# Sequence changes in a nanobody against a NIPSNAP protein

The target was a NIPSNAP protein from Bradyrhizobium: MPAVVMQFVSHPRPGSDLATVLQLAKDGAALWRKHGADVSYWSVIGGEVGNYAFVARFDSVEAYGRTLASLGADPAFVEFQAKRLKAGQSDWVRSNVSIQVDL

The starting binder was a nanobody of 123 residues: EVQLVESGGGLVQAGGSLRLFCAASGFPLSFYNMAWLRQAPGKRREWVATIDIMFAVKYADSVKDRFTISRDNAKNTVSLQMNSLKPEDTAIYFCARVSDGPPRSDISLIDYWGQGTQVTVSS

The site on the target had a helical part, including Tyr64, Leu68, Phe77 and Gln81, and a strand part, including Met6, Phe8 and the stretch from Trp92 to Val97. Residues are numbered sequentially along each chain, not by an antibody scheme.

All structures and effects on binding were computed, so they are plausible estimates rather than measurements. Each step began from the parent sequence, the best design up to that point.

## Step 1: F31T and P103L

In the binder, Phe31 of CDR1 lay against target Val61 and Tyr64, and Pro103 of CDR3 against target Trp92. Relative to the parent sequence, F31T with P103L greatly weakened the predicted association. No reliable pose emerged, and the effects of the two changes could not be separated.

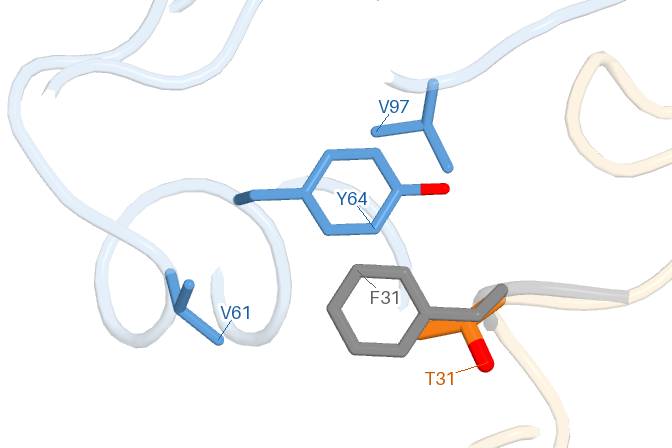
F31T overlaid on the parent's pose near target Val61, Tyr64 and Val97, with the old side chain gray, the new one orange and target residues blue. Dashes in these pictures mark polar contacts in a single prediction; the discussion ignores those that don't recur across predictions.

## Step 2: F31W

This change enlarged the ring that touched target Val61 and Tyr64. For the F31W variant, the predicted affinity declined. Tryptophan kept Val61 and reached target Val97 but left Tyr64, suggesting that the larger ring could not sit where phenylalanine had.

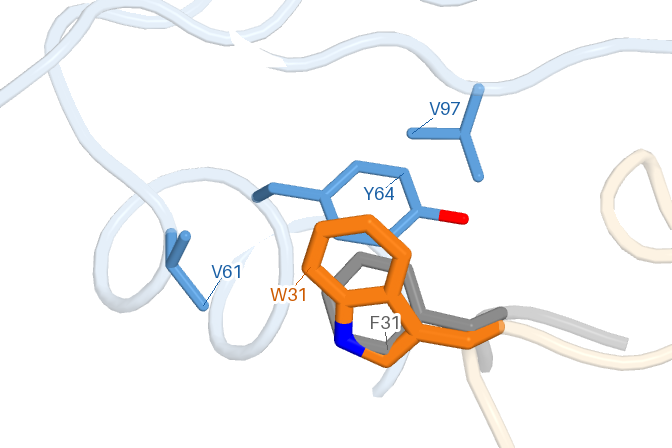
F31W beside target Val61, Tyr64 and Val97.

## Step 3: S30F

Binder Ser30, in CDR1, touched target Leu68 and made a backbone hydrogen bond to target Tyr64. Against the parent sequence, the S30F variant won on predicted affinity and was carried forward. Phenylalanine kept both interactions and added packing against target Tyr64 and Gly65, although binder Phe31 left target Val61. Glycine leaves an open patch on a helix, which the flat ring probably covered well.

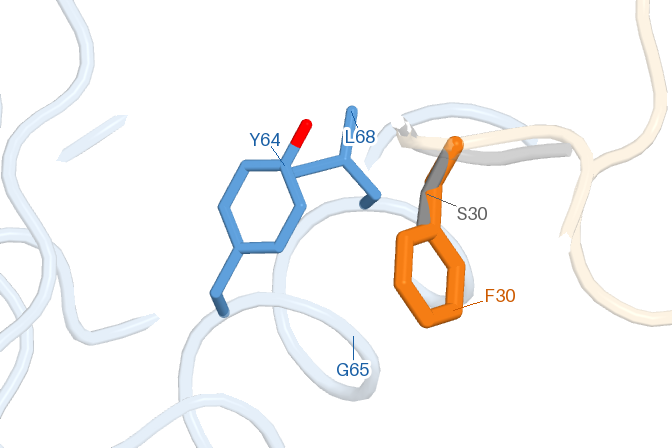
S30F beside target Tyr64, Gly65 and Leu68.

## Step 4: D52F and P102I

Binder Asp52, in CDR2, hydrogen-bonded to target Trp92 and Ser95, while binder Pro102 rested on target Val93. Together, D52F and P102I sharply weakened the modelled association. The variant could not be placed with confidence. A bulky ring may have crowded the polar site at position 52, but neither change was tested alone.

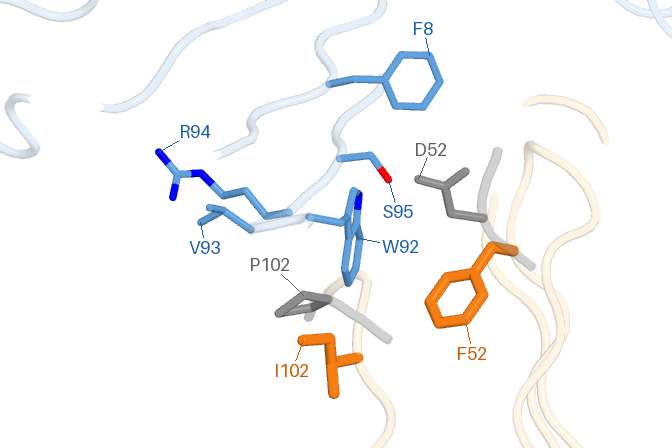
D52F and P102I near target Phe8 and Trp92 through Ser95.

## Step 5: F30L and N33D

Binder Phe30 covered target Tyr64, Gly65 and Leu68, and binder Asn33 touched target Trp92. For the variant with F30L and N33D, the predicted affinity fell. Leucine kept the backbone hydrogen bond but packed only against Tyr64, aspartate had no stable partner, and binder Phe55 lost its packing against target Gln81. Reduced coverage at either changed position could have contributed.

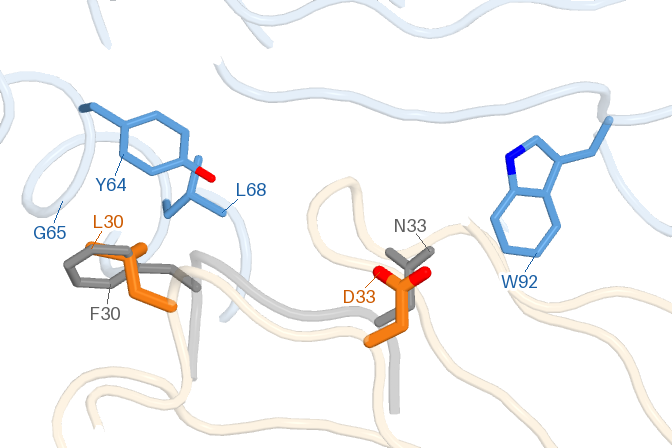
F30L and N33D with target Tyr64, Gly65, Leu68 and Trp92.

## Step 6: P103S

Binder Pro103 lay against target Trp92. The P103S variant roughly tied with the parent sequence on predicted affinity and was not kept. Serine only grazed target Val93, and binder Tyr59 left target Leu85, but binder Pro102 took up contact with Trp92, perhaps compensating.

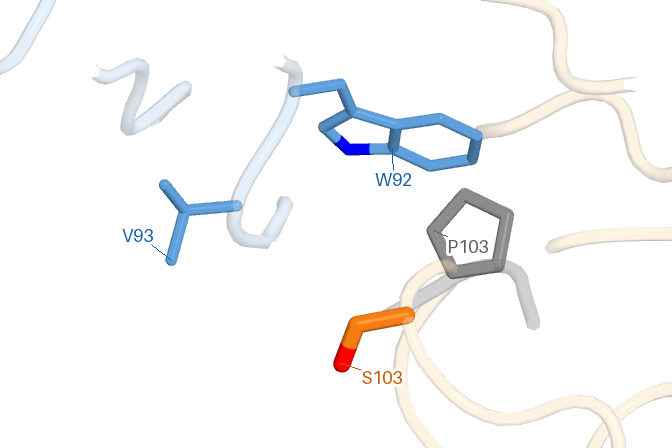
P103S beside target Trp92 and Val93.

## Step 7: F30P

Proline replaced the ring that spanned target Tyr64, Gly65 and Leu68. Relative to the parent sequence, F30P weakened the predicted association. The backbone hydrogen bond survived, but packing at this position shrank to Leu68. Other contacts shifted too, with gains at binder Phe31 and Pro102 and losses across CDR2. Proline was probably too compact to cover the helix.

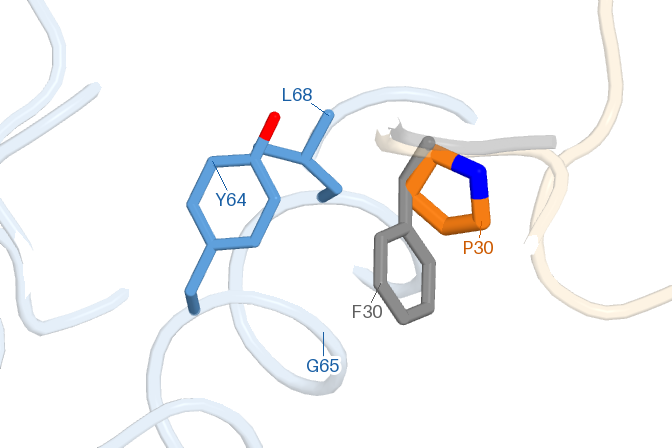
F30P beside target Tyr64, Gly65 and Leu68.

## Step 8: F31P and D52P

Binder Phe31 now touched target Tyr64 and Val97, and binder Asp52 still bonded to target Trp92 and Ser95. With F31P and D52P, the computed affinity dropped steeply. No dependable pose was found. Proline restricts the backbone and lacks an amide hydrogen, so either change might have distorted its loop as well as removing a side chain from the interface.

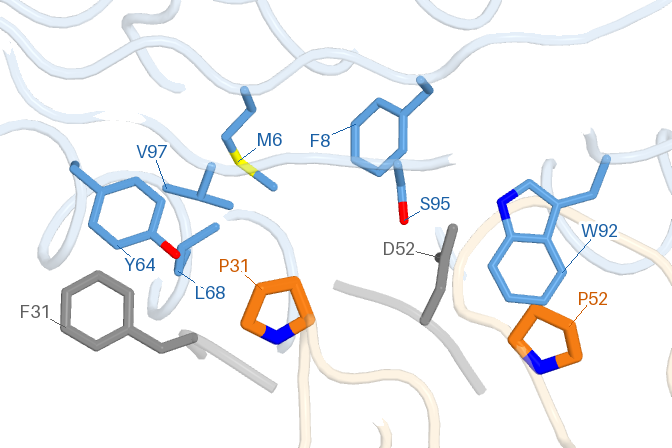
F31P and D52P near target Tyr64, Trp92, Ser95 and Val97.

## Step 9: F55V

Binder Phe55, in CDR2, sat among the target's helical residues Leu68, Gly72, Phe77 and Gln81, with a backbone hydrogen bond to the last. Against the parent sequence, F55V lost heavily on predicted affinity. The pose became uncertain, presumably because valine was too short to bridge those residues.

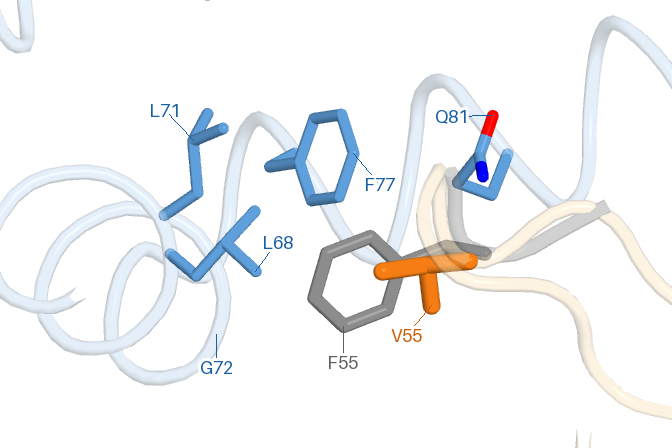
F55V among target Leu68, Leu71, Gly72, Phe77 and Gln81.

## Step 10: M54I and A56T

Binder Met54 reached target Met6, Phe8, Trp32 and Phe54, while binder Ala56 touched target Phe8 and Trp92. The combination of M54I and A56T weakened the modelled association. Isoleucine no longer reached the target's Phe54, whereas threonine kept its neighbours and added a hydrogen bond to target Arg84. Binder Phe30, Thr50 and Ile53 each lost packing, so branching close to the backbone may have disturbed the wider fit.

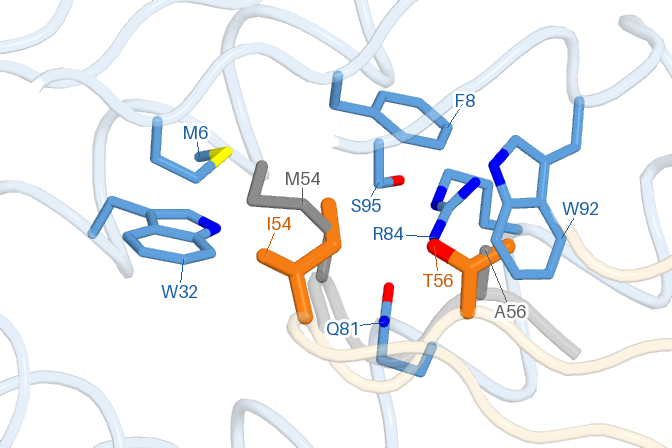
M54I and A56T near target Met6, Phe8, Trp32, Arg84 and Trp92.

## Step 11: F30S and A56D

Binder Phe30 lay along the target helix at Tyr64, Gly65 and Leu68, and binder Ala56 against target Phe8 and Trp92. For the variant with F30S and A56D, the predicted affinity declined. Serine gave up the packing gained in step 3, which probably explained at least part of the loss. Aspartate formed a salt bridge with target Arg84 but left Phe8, and binder Val57 and Tyr59 parted from target Leu85.

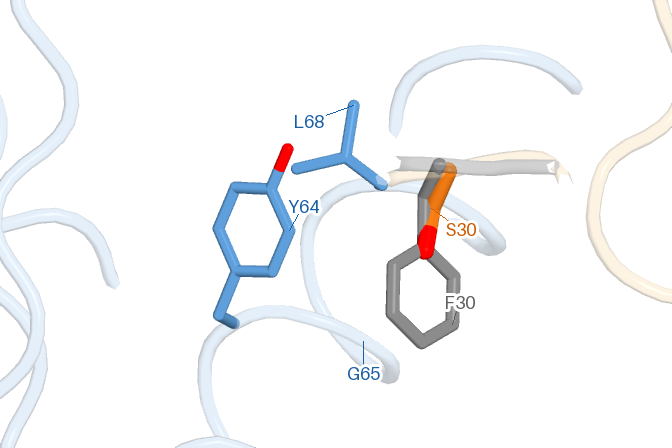
F30S beside target Tyr64, Gly65 and Leu68.

## Step 12: D52N and P102R

Binder Asp52 hydrogen-bonded to target Trp92 and Ser95, and binder Pro102 touched target Val93. Against the parent sequence, D52N with P102R won on predicted affinity by a wide margin, and both changes were carried forward.

Asparagine packed against the same residues without the hydrogen bonds, and arginine only brushed target Trp92, Val93 and Arg94. The gains lay elsewhere: the backbone of binder Gly101 bonded to Trp92 and to the Ser95 backbone, and binder framework residue Asn73 bonded to the backbone of target Leu68. Removing proline may have let CDR3 settle against the strand, and a neutral amide may have been easier to bury than a carboxylate. Neither change could be credited alone.

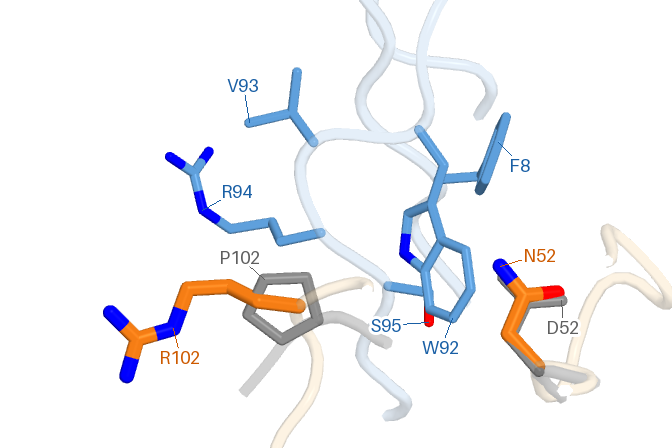
D52N and P102R near target Phe8 and Trp92 through Ser95.

## Step 13: M54A

Binder Met54 contacted target Met6, Phe8, Trp32 and Phe54 and made a backbone hydrogen bond to target Gln81. Relative to the parent sequence, M54A strengthened the predicted association and was kept. Alanine retained only Met6 and Phe8, while binder Phe55 gained target Leu71. The smaller residue may have let the neighbouring ring seat more deeply, although the contacts explained the gain only in part.

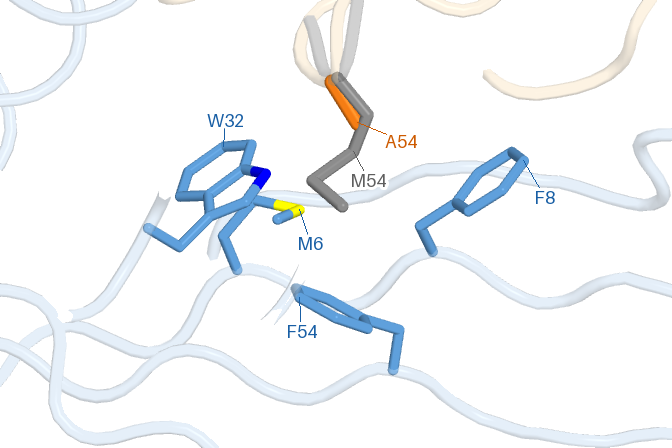
M54A among target Met6, Phe8, Trp32 and Phe54.

## Step 14: P103S

In the new parent sequence, Pro103 touched both Trp92 and Val93 of the target. For the P103S variant, the predicted affinity held about steady, and the change was not kept. Serine preserved that packing and hydrogen-bonded to the backbone of both residues, but binder Phe55 lost target Leu71. These effects may have offset each other.

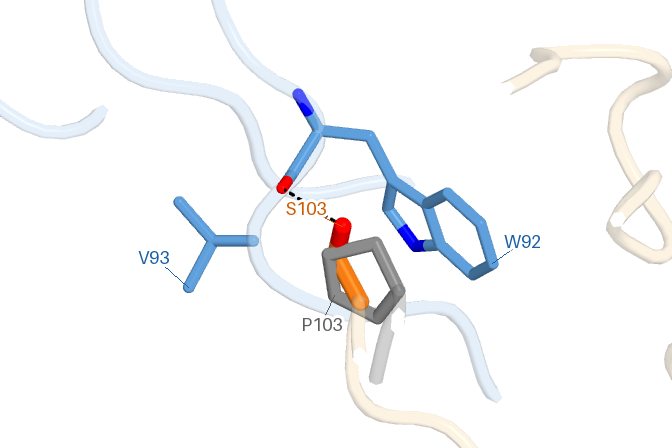
P103S with target Trp92 and Val93.

## Step 15: F55I

Binder Phe55 now contacted target Leu68, Leu71, Gly72, Phe77 and Gln81. Against the parent sequence, F55I lost by a wide margin on computed affinity. Isoleucine packed only against Leu68 and Phe77, and binder Asn73 lost its hydrogen bond, although backbone bonds to Gln81 appeared. Together with F55V, this suggested that the pocket needed the reach and flat face of a ring, beyond hydrophobicity alone.

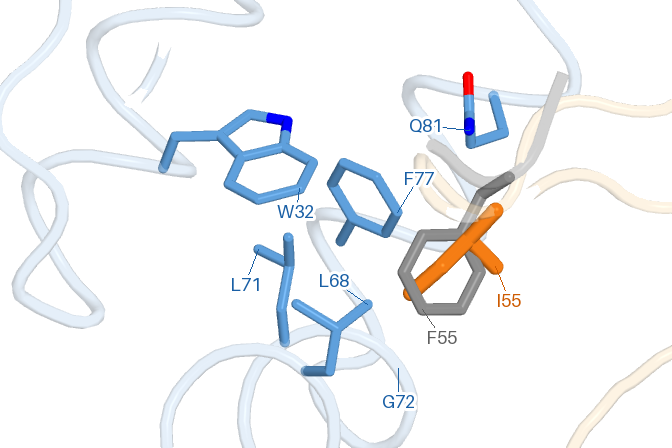
F55I among target Leu68, Leu71, Gly72, Phe77 and Gln81.

## Step 16: L29I

Binder Leu29, in CDR1, made no lasting contact with the target. L29I did not appreciably alter the predicted association and was not kept. Isoleucine likewise found no stable partner, as might be expected of a conservative change outside the contact surface.

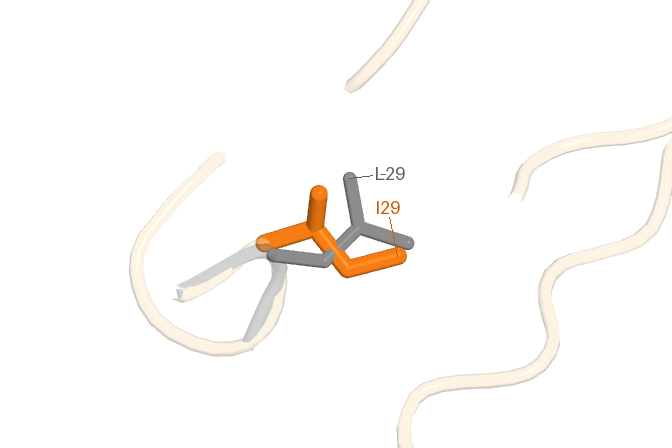
L29I, with no target residue near enough to be drawn.

## Step 17: P103S and L109G

In the binder's CDR3, Pro103 rested on target Trp92 and Val93, while Leu109 had no consistent target contact. With P103S and L109G, the predicted affinity improved, and both changes were carried forward. Serine made the same bonds as in step 14, and glycine remained without a partner. Binder Ala56 gained packing against Trp92, while binder Gly101 lost its bond to that residue.

Because P103S alone had tied with this same parent, the gain appeared to require L109G, by itself or together with serine. Glycine may have eased the loop's conformation, but the contacts did not establish a cause.

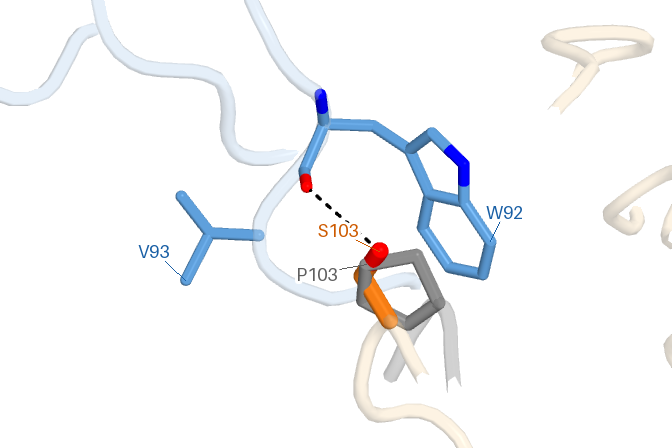
P103S next to target Trp92 and Val93.

## Step 18: N33S and I53W

Binder Asn33 hydrogen-bonded to target Ser95, and binder Ile53 lay against target Met6, Ser95, Asn96 and Val97. Against the parent sequence, N33S with I53W lost heavily on predicted affinity. Serine gave up the bond and only skimmed target Trp92, although binder Asn52 gained a bond to Ser95. Tryptophan kept isoleucine's partners, but binder Ala54, Phe55 and Asn73 all lost interactions. Its bulk may have displaced CDR2, though the two changes were not separated.

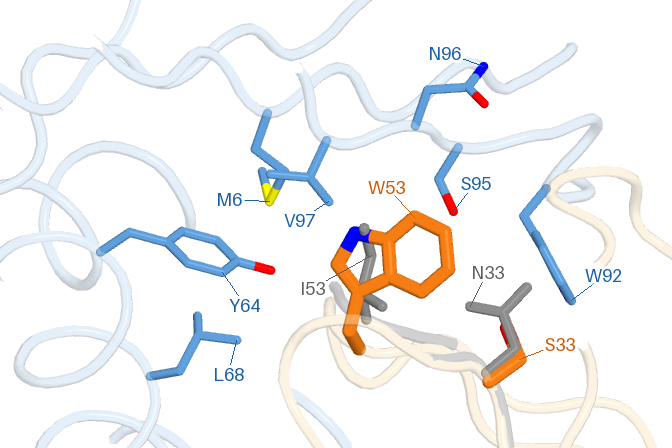
N33S and I53W near target Met6, Trp92, Ser95, Asn96 and Val97.

## The resulting sequence

The best design overall came from step 17 and carried S30F, D52N, M54A, P102R, P103S and L109G. It was predicted to bind far better than the start, with a confidently modelled interface.

Its sequence was: EVQLVESGGGLVQAGGSLRLFCAASGFPLFFYNMAWLRQAPGKRREWVATINIAFAVKYADSVKDRFTISRDNAKNTVSLQMNSLKPEDTAIYFCARVSDGRSRSDISGIDYWGQGTQVTVSS

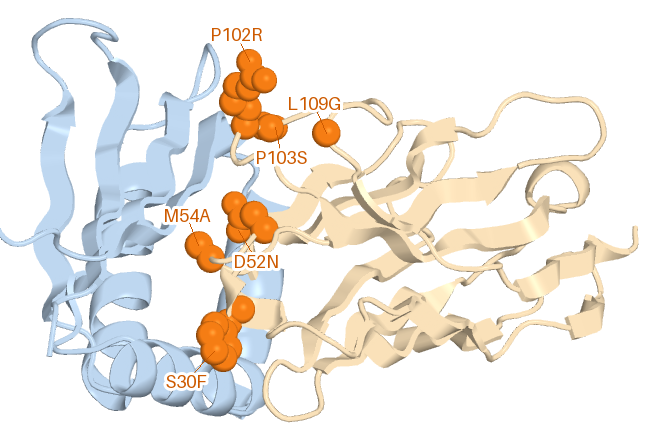
The whole final complex, with the target pale blue, the binder pale orange and side chains that differ from the start as orange spheres.

## What the target wants from a binder

On the target's helices, the predictions favored phenylalanine at binder position 55, in the pocket around Leu68, Leu71 and Phe77, and at positions 30 and 31, both against target Tyr64. Beside the ring at 55, they favored modest nonpolar side chains: binder Ile53, Ala54 and Ala56 covered the strands, and Val57 met target Leu85.

Along the target strand from Trp92 to Ser95, the favored arrangement used neutral polar groups and backbone hydrogen bonds, supplied by binder Asn33, Asn52, Gly101 and Ser103. Asn52 was favored in combination with Arg102, and Ser103 in combination with Gly109.

The clearest things to avoid were branched aliphatic residues at binder position 55, small residues at 30 and tryptophan at 31. Paired changes also cast doubt on phenylalanine or proline at 52 and tryptophan at 53. A new hydrogen bond or salt bridge to target Arg84 did not rescue predicted affinity in variants that lost packing elsewhere.